# Designing a Minibinder for Orbaceae 4-Oxalocrotonate Tautomerase

The binder covers a mostly helical surface of 4-oxalocrotonate tautomerase from Orbaceae, where charged and polar side chains surround a few hydrophobic ones. All structures and binding effects here are computed, and would take experiments to confirm.

Target sequence: MPILTLTTSIAITESKQEKIAKSLTTLTSQCLHKNKDVTMVNIVPDHGLWFGANGLVTDAVYQLSIFITAGTNTEKDIVSWLDETWQYLRKELDIADDSVCYTSVLNNDGTNWGFNGINQSTRNKT

Starting binder: SNSSDAAEEKEFLLESTLRRMARVPIMMQRAQKNYQEKSAKASSPEEKARILQEYQAQMQDLQAHMPELQAELPEVKAM

Folding the sequences together gives this model.
Amino acid sequence: MPILTLTTSIAITESKQEKIAKSLTTLTSQCLHKNKDVTMVNIVPDHGLWFGANGLVTDAVYQLSIFITAGTNTEKDIVSWLDETWQYLRKELDIADDSVCYTSVLNNDGTNWGFNGINQSTRNKT
Amino acid sequence: SNSSDAAEEKEFLLESTLRRMARVPIMMQRAQKNYQEKSAKASSPEEKARILQEYQAQMQDLQAHMPELQAELPEVKAM
């Protein structure tokens, strides 16, 4: 039941956004063992991103985050997800090797988040 | 739907499986080094025991992962 957010400086067609969302969903299933049917991907294309002292980034760049329930993944899973999403997105978005693209895994306590009014701790116990 | 997208996905997933397989020994080596450094800095026998237990659990997880990935490889090739 993870939530992914991809924010990028690149304008991306709707067809390519759908392809990226599907591929990120597949990688999240393979690396983090999350159910594809309840994985949400939010894509924010053509968005201003500022890095360092140089201000607005004009090259292709992205930031990726995922919300997961704490304690449901090992370090092995997370390291794989971080690298596999980088390998996929740098090819798909044509990211230069010296670009900095931040990716974060937000390990949320299962009491603090959920969907449709029920937290993850309650859903996992039932 | 798109046959070229399916071929691209298969190739990426194959490369992904191989990268994840190659990462296992690297992670094992890093885990061993981190264990040695943390154990050397530990201030009590209780802390050293906890560090060892965490290391053993991490190594067991990594050791179990390689056969899982090896089993995945023929399934991806057959897609």

The 79-residue binder meets the target with two helices. On the first, Phe12 rests against the target's Leu27 and Tyr88, while Arg19 and Arg23 form salt bridges with an acidic patch, Asp83 and Glu84. On the second, Asp61, Leu62 and His65 gather around the target's Lys76. Every mutation is in the binder, and each candidate is compared with the baseline, the best design so far.

## 1. Phe12Ser and Arg23Met

With Phe12Ser and Arg23Met, computed binding goes down sharply, and the binder cannot be placed reliably. Serine lacks the ring that covers the target's Leu27 and Tyr88, and methionine cannot reproduce arginine's salt bridges to Asp83 and Glu84. Either loss could be responsible.

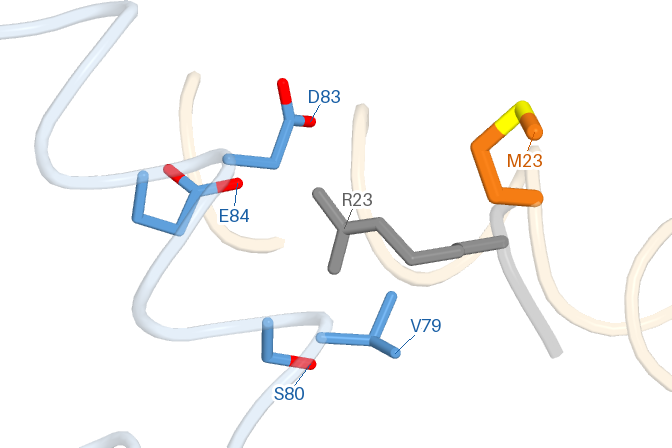
Arg23Met overlaid on the baseline pose, with the old side chain gray, the new one orange, and target Val79, Ser80, Asp83 and Glu84 blue. The close-ups each come from a single predicted structure, whose polar contacts are dashed; the description keeps to bonds found in a majority of the models.

## 2. Glu8Lys and Leu62Gln

Glu8Lys with Leu62Gln comes out far behind in the prediction, with no dependable pose. The first mutation turns a salt bridge with the target's Lys19 into a likely repulsion. The second puts a polar amide where leucine packs against the target's Lys76. Their effects cannot be separated.

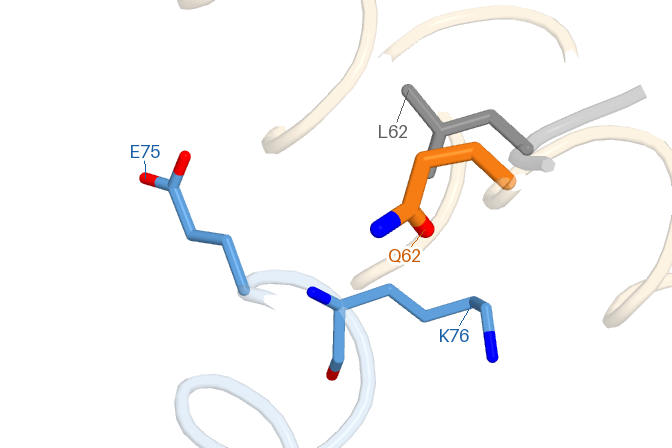
Leu62Gln overlaid on the baseline pose, near target Glu75 and Lys76.

## 3. Glu9Leu

Predicted affinity rises with Glu9Leu. Glutamate only grazes the target's Thr26, whereas leucine packs against Ser23, probably supplying a better nonpolar fit. The binder's Asp5, Ser16 and Arg20 also gain contacts, with Lys19, Glu84 and Gln30 respectively. Leu9 joins the baseline.

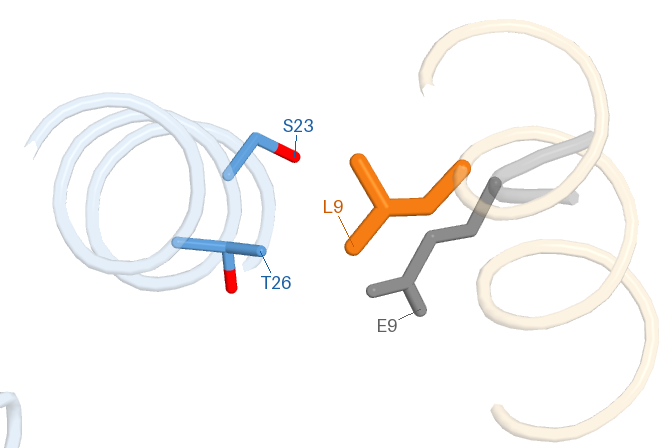
Glu9Leu beside target Ser23 and Thr26.

## 4. Leu9Glu and Arg23Tyr

Combining Leu9Glu and Arg23Tyr makes predicted affinity fall steeply and leaves the pose uncertain. Leucine's packing on the target's Ser23 is given up, but the starting design docks with Glu9. That points to tyrosine, which is bulky and brings no positive charge to the target's Asp83 and Glu84.

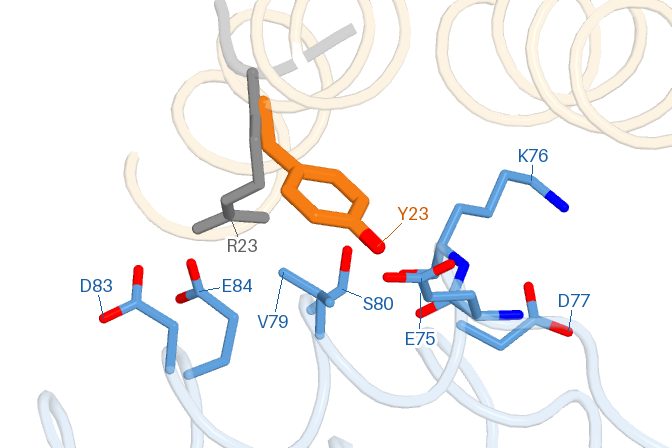
Arg23Tyr overlaid on the baseline pose, among target residues including Val79, Ser80, Asp83 and Glu84.

## 5. His65Trp

His65Trp comes out ahead in the prediction and is kept. Both rings pack against the target's Lys76, but the larger indole plausibly covers more of the lysine's hydrocarbon stem. The binder's Arg23 also gains packing on Val79, while giving up its hydrogen bond to Ser80 and salt bridge to Glu84.

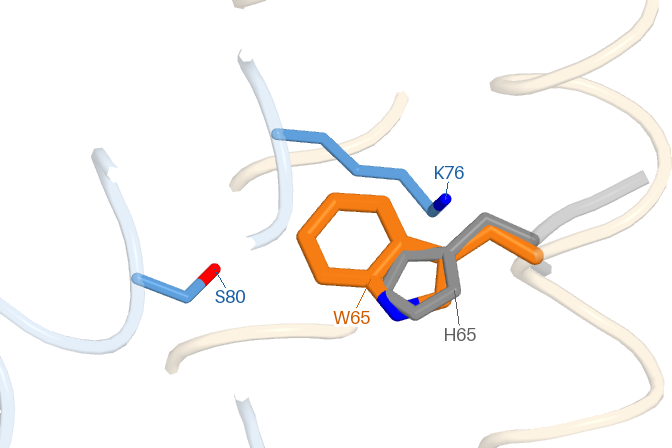
His65Trp with target Lys76 and Ser80.

## 6. Glu72Gln

Computed binding goes up with Glu72Gln. Glutamate rests against the target's Gln30, while glutamine hydrogen bonds to that residue's backbone, probably because an amide can donate a hydrogen where a carboxylate cannot. The binder's Glu68 adds a hydrogen bond to the target's His33. The baseline now carries Leu9, Trp65 and Gln72.

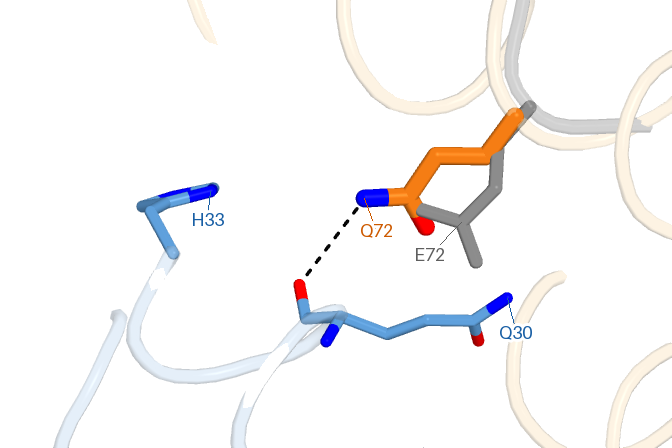
Glu72Gln near target Gln30 and His33.

## 7. Arg30Glu

Arg30Glu leaves predicted affinity essentially unchanged and is not kept. Arginine only brushes the target's Glu75, and glutamate makes no lasting contact, so this position seems too peripheral for its charge to matter.

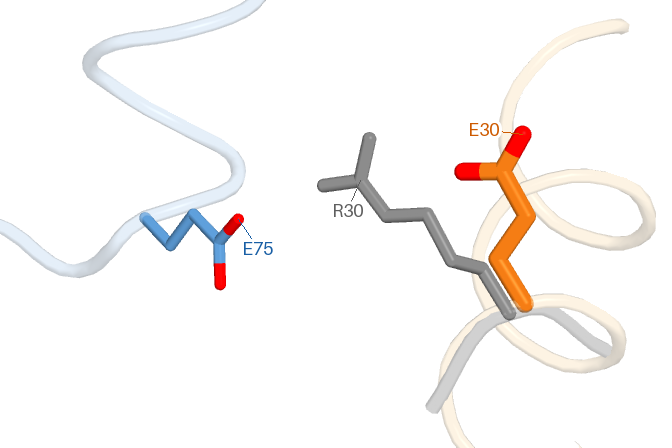
Arg30Glu and target Glu75.

## 8. Phe12Leu

Predicted affinity falls heavily with Phe12Leu, and no convincing pose remains. In the baseline, the ring packs against the target's Leu27, Gln87 and Tyr88. Leucine is also hydrophobic, so the site appears to need phenylalanine's size or flat aromatic face.

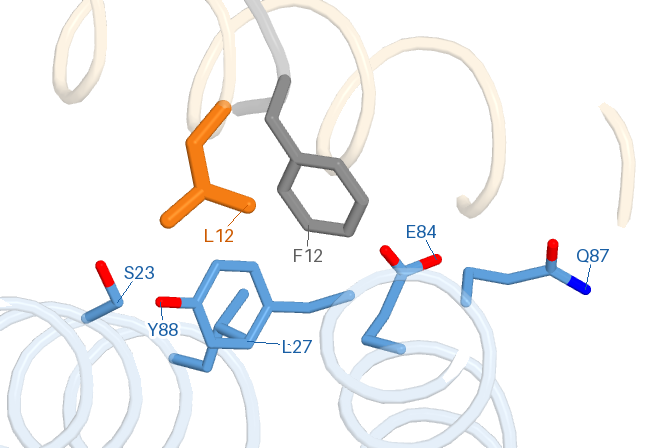
Phe12Leu among target Ser23, Leu27, Glu84, Gln87 and Tyr88.

## 9. Pro45Glu and Gln58His

Together, Pro45Glu and Gln58His hold computed binding about level. Position 45 stays off the target, and histidine, like glutamine, only skims the target's Glu75. The baseline stands.

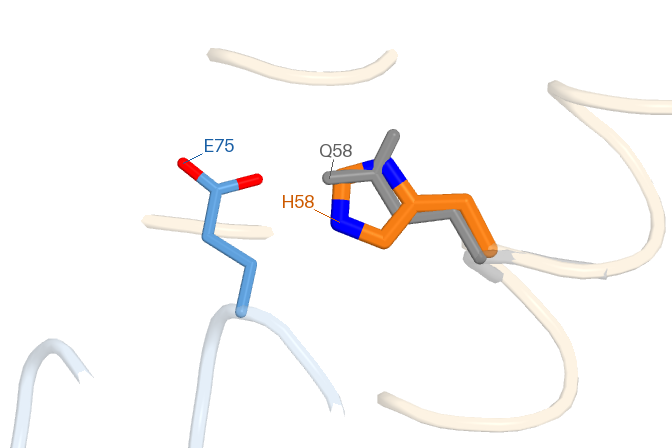
Gln58His beside target Glu75.

## 10. Pro45Glu and Lys77Arg

Pro45Glu paired with Lys77Arg roughly ties the baseline in the prediction and is set aside. Neither of these second-helix positions holds a contact with the target, before or after.

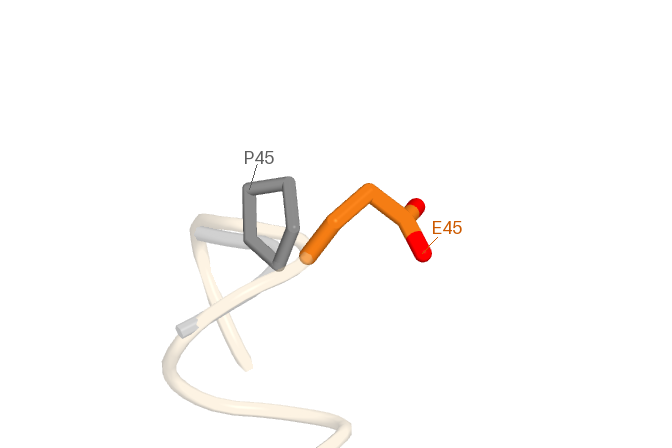
Pro45Glu, with no target residue close enough to show.

## 11. Glu47Asp

Computed binding hardly moves with Glu47Asp, which is not adopted. The mutation shortens an acidic side chain away from the interface and preserves its charge.

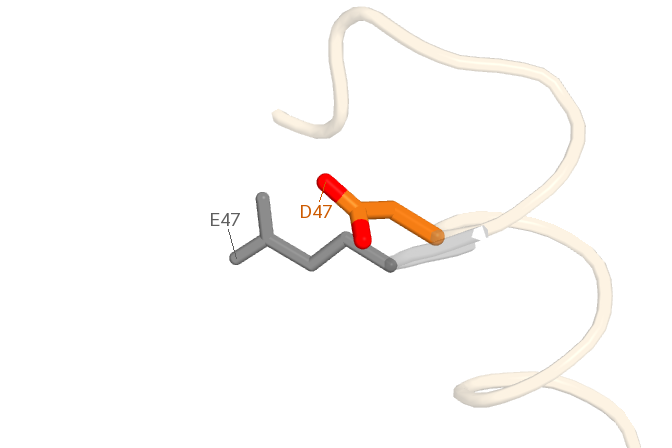
Glu47Asp, with no target residue nearby.

## 12. Gln72Trp

Gln72Trp comes out behind in the prediction. The hydrogen bond to the backbone of the target's Gln30 disappears, and the indole makes only glancing contact there. The binder's Trp65 gains packing on Ser80, but its Leu13 loses Leu27. A well-placed polar group seems to serve position 72 better than bulk, so Gln72 stays.

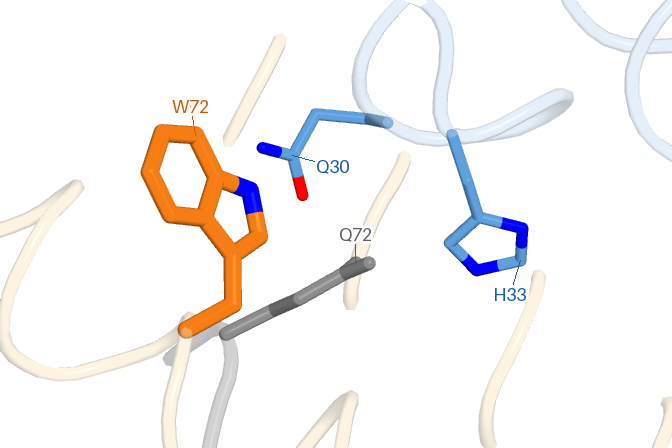
Gln72Trp near target Gln30 and His33.

## 13. Ala64Asn

Ala64Asn makes no real difference to predicted affinity and is dropped. Although position 64 neighbours the binder's Trp65, neither alanine nor asparagine engages the target.

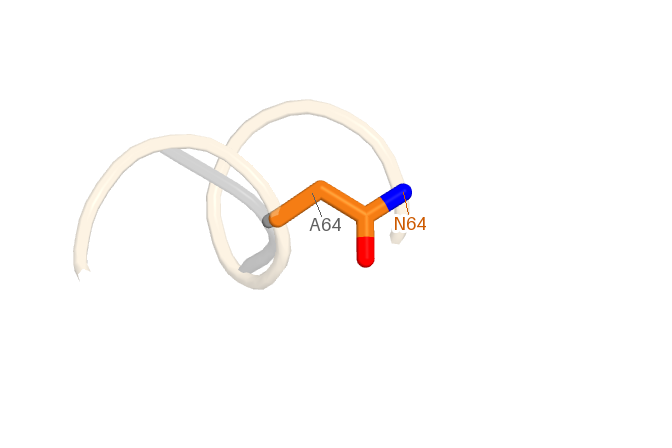
Ala64Asn, with no target residue within drawing range.

## 14. Leu9Thr

With Leu9Thr, computed binding goes down by a wide margin. Leucine's packing on the target's Ser23 gives way to faint contacts with Lys19 and Ser23. Threonine is shorter, more polar and less suited to a helix. Since glutamate also trails leucine, the position seems to favor nonpolar reach, and Leu9 remains.

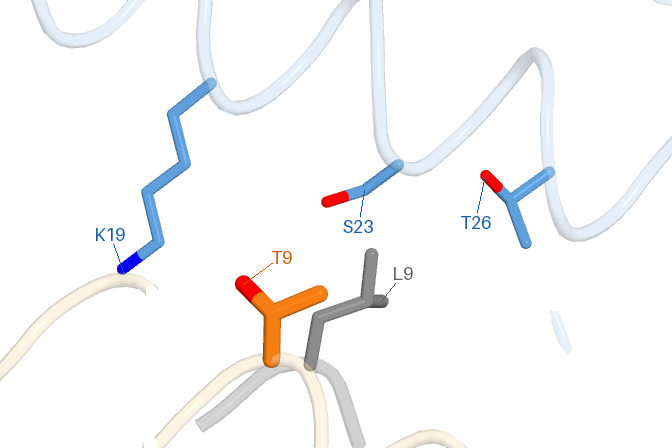
Leu9Thr near target Lys19, Ser23 and Thr26.

## 15. Leu18Phe and Pro74Ala

Predicted affinity rises when Leu18Phe and Pro74Ala are combined, and both enter the baseline. Neither position has a lasting target contact, and the one addition, packing of the binder's Gln72 on Gln30, does not clearly explain the gain. Removing proline might steady the second helix, or phenylalanine might improve internal packing, but neither mutation is tested alone.

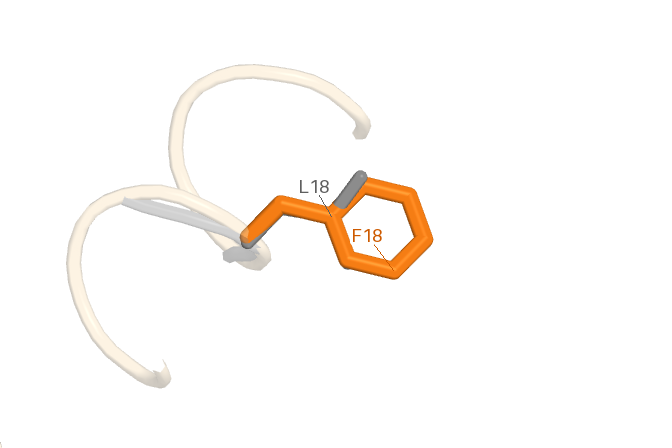
Leu18Phe, with no target residue close enough to draw.

## 16. Trp65His and Gln72Glu

The pairing of Trp65His and Gln72Glu comes out far behind in the prediction. Histidine still packs on the target's Lys76 and glutamate on Gln30, but both Gln72's and Arg20's hydrogen bonds to the Gln30 backbone are lost. The binder's Arg23 trades Val79 for Ser80 and Glu84, and its Met27 loses Glu75. This agrees with the separate gains in candidates 5 and 6, and Trp65 and Gln72 stay.

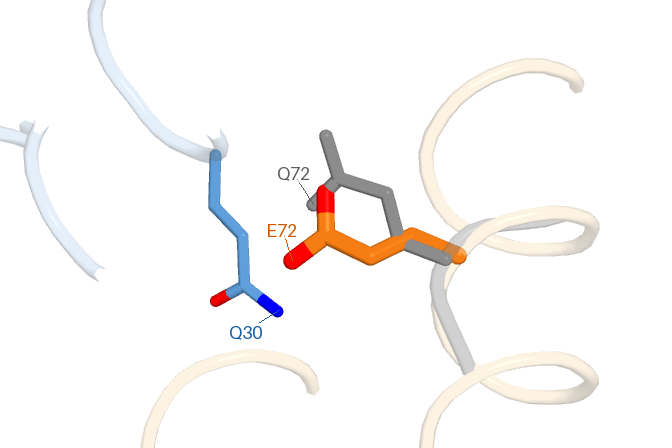
Gln72Glu beside target Gln30.

## 17. Ser16Arg

Ser16Arg sends computed binding far down, leaving no trustworthy pose. Serine sits against the target's Glu84 and hydrogen bonds to it. Arginine would complement that charge, but is probably too large for a spot in the middle of the interface.

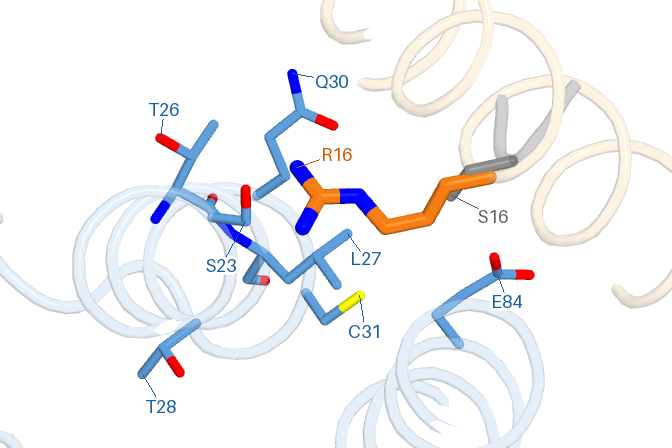
Ser16Arg overlaid on the baseline pose, among target residues including Thr26, Leu27, Gln30, Cys31 and Glu84.

## 18. Met27Glu

Predicted affinity falls with Met27Glu. Methionine packs against the target's Glu75 and Lys76, whereas glutamate keeps no lasting contact, perhaps because it prefers water and is repelled by Glu75. The binder's Ser16, Arg20 and Arg23 each lose a contact too. Met27 is retained.

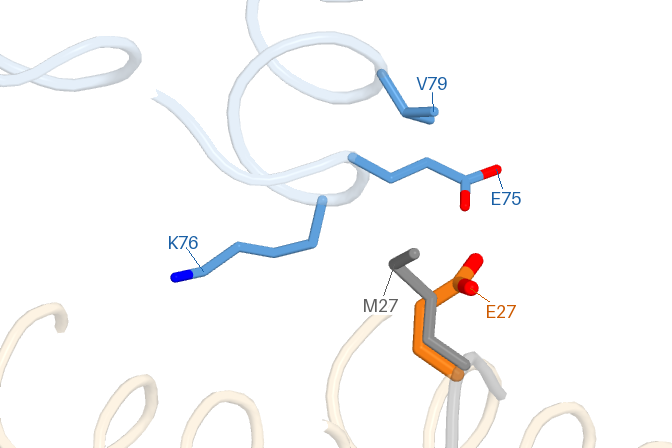
Met27Glu near target Glu75, Lys76 and Val79.

## 19. Lys33Ala and Lys77Arg

With Lys33Ala and Lys77Arg, computed binding stays about where it is. Neither position engages the target with either side chain, and the baseline is unchanged.

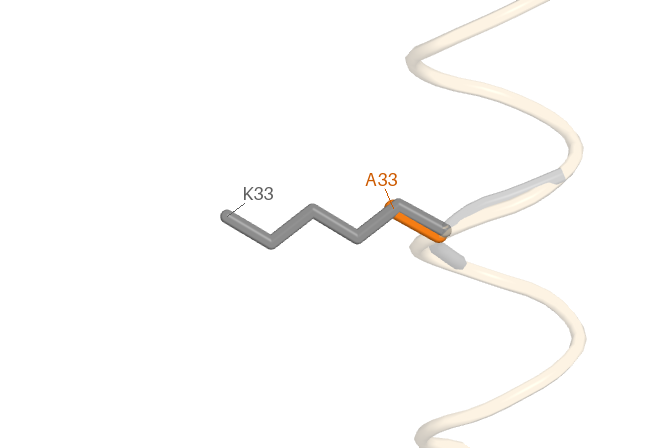
Lys33Ala, with no target residue near enough to appear.

## The final design

The best design is candidate 15, which carries Glu9Leu, Leu18Phe, His65Trp, Glu72Gln and Pro74Ala. Its modelled interface is confident, and it comes out far ahead of the start in the prediction.

Final binder: SNSSDAAELKEFLLESTFRRMARVPIMMQRAQKNYQEKSAKASSPEEKARILQEYQAQMQDLQAWMPELQAQLAEVKAM

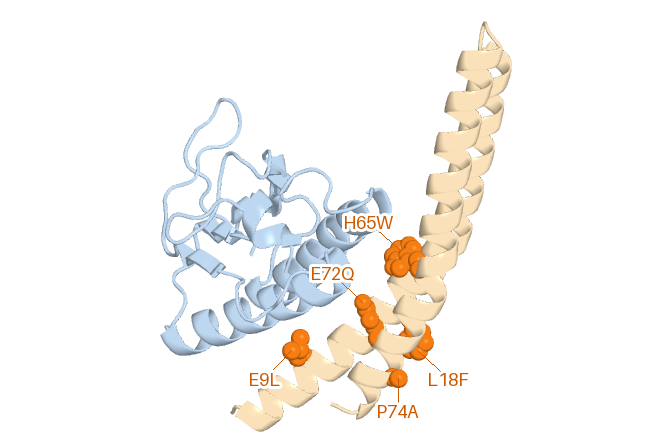
The final complex, with the target pale blue, the binder pale orange and side chains that differ from the start as orange spheres.

## What this target wants

On the binder's first helix, the predictions favor an aromatic ring at position 12 against the target's Leu27, Gln87 and Tyr88, leucine at 9 against Ser23, and methionine at 27 against Glu75 and Lys76. Position 16 appears to need a small hydrogen-bonding residue facing Glu84. The binder's Arg19 and Arg23 pair with the target's acidic patch, Arg20 hydrogen bonds to Gln30, and Asp5 and Glu8 pair with Lys19. Of these charged residues, only Glu8 and Arg23 are mutated, always alongside another change.

On the second helix, the predictions favor tryptophan at 65, which joins Asp61 and Leu62 around the target's Lys76, and glutamine at 72 to bond with the Gln30 backbone. Phe18 and Ala74 are favored as a pair, for reasons that remain unclear.

The predictions argue against shrinking position 12, shortening position 9, adding bulk at 16 or 72, placing glutamate at 9, 27 or 72, and probably removing the charge at 23. The substitutions tried at binder positions 30, 33, 45, 47, 58, 64 and 77 have little computed effect.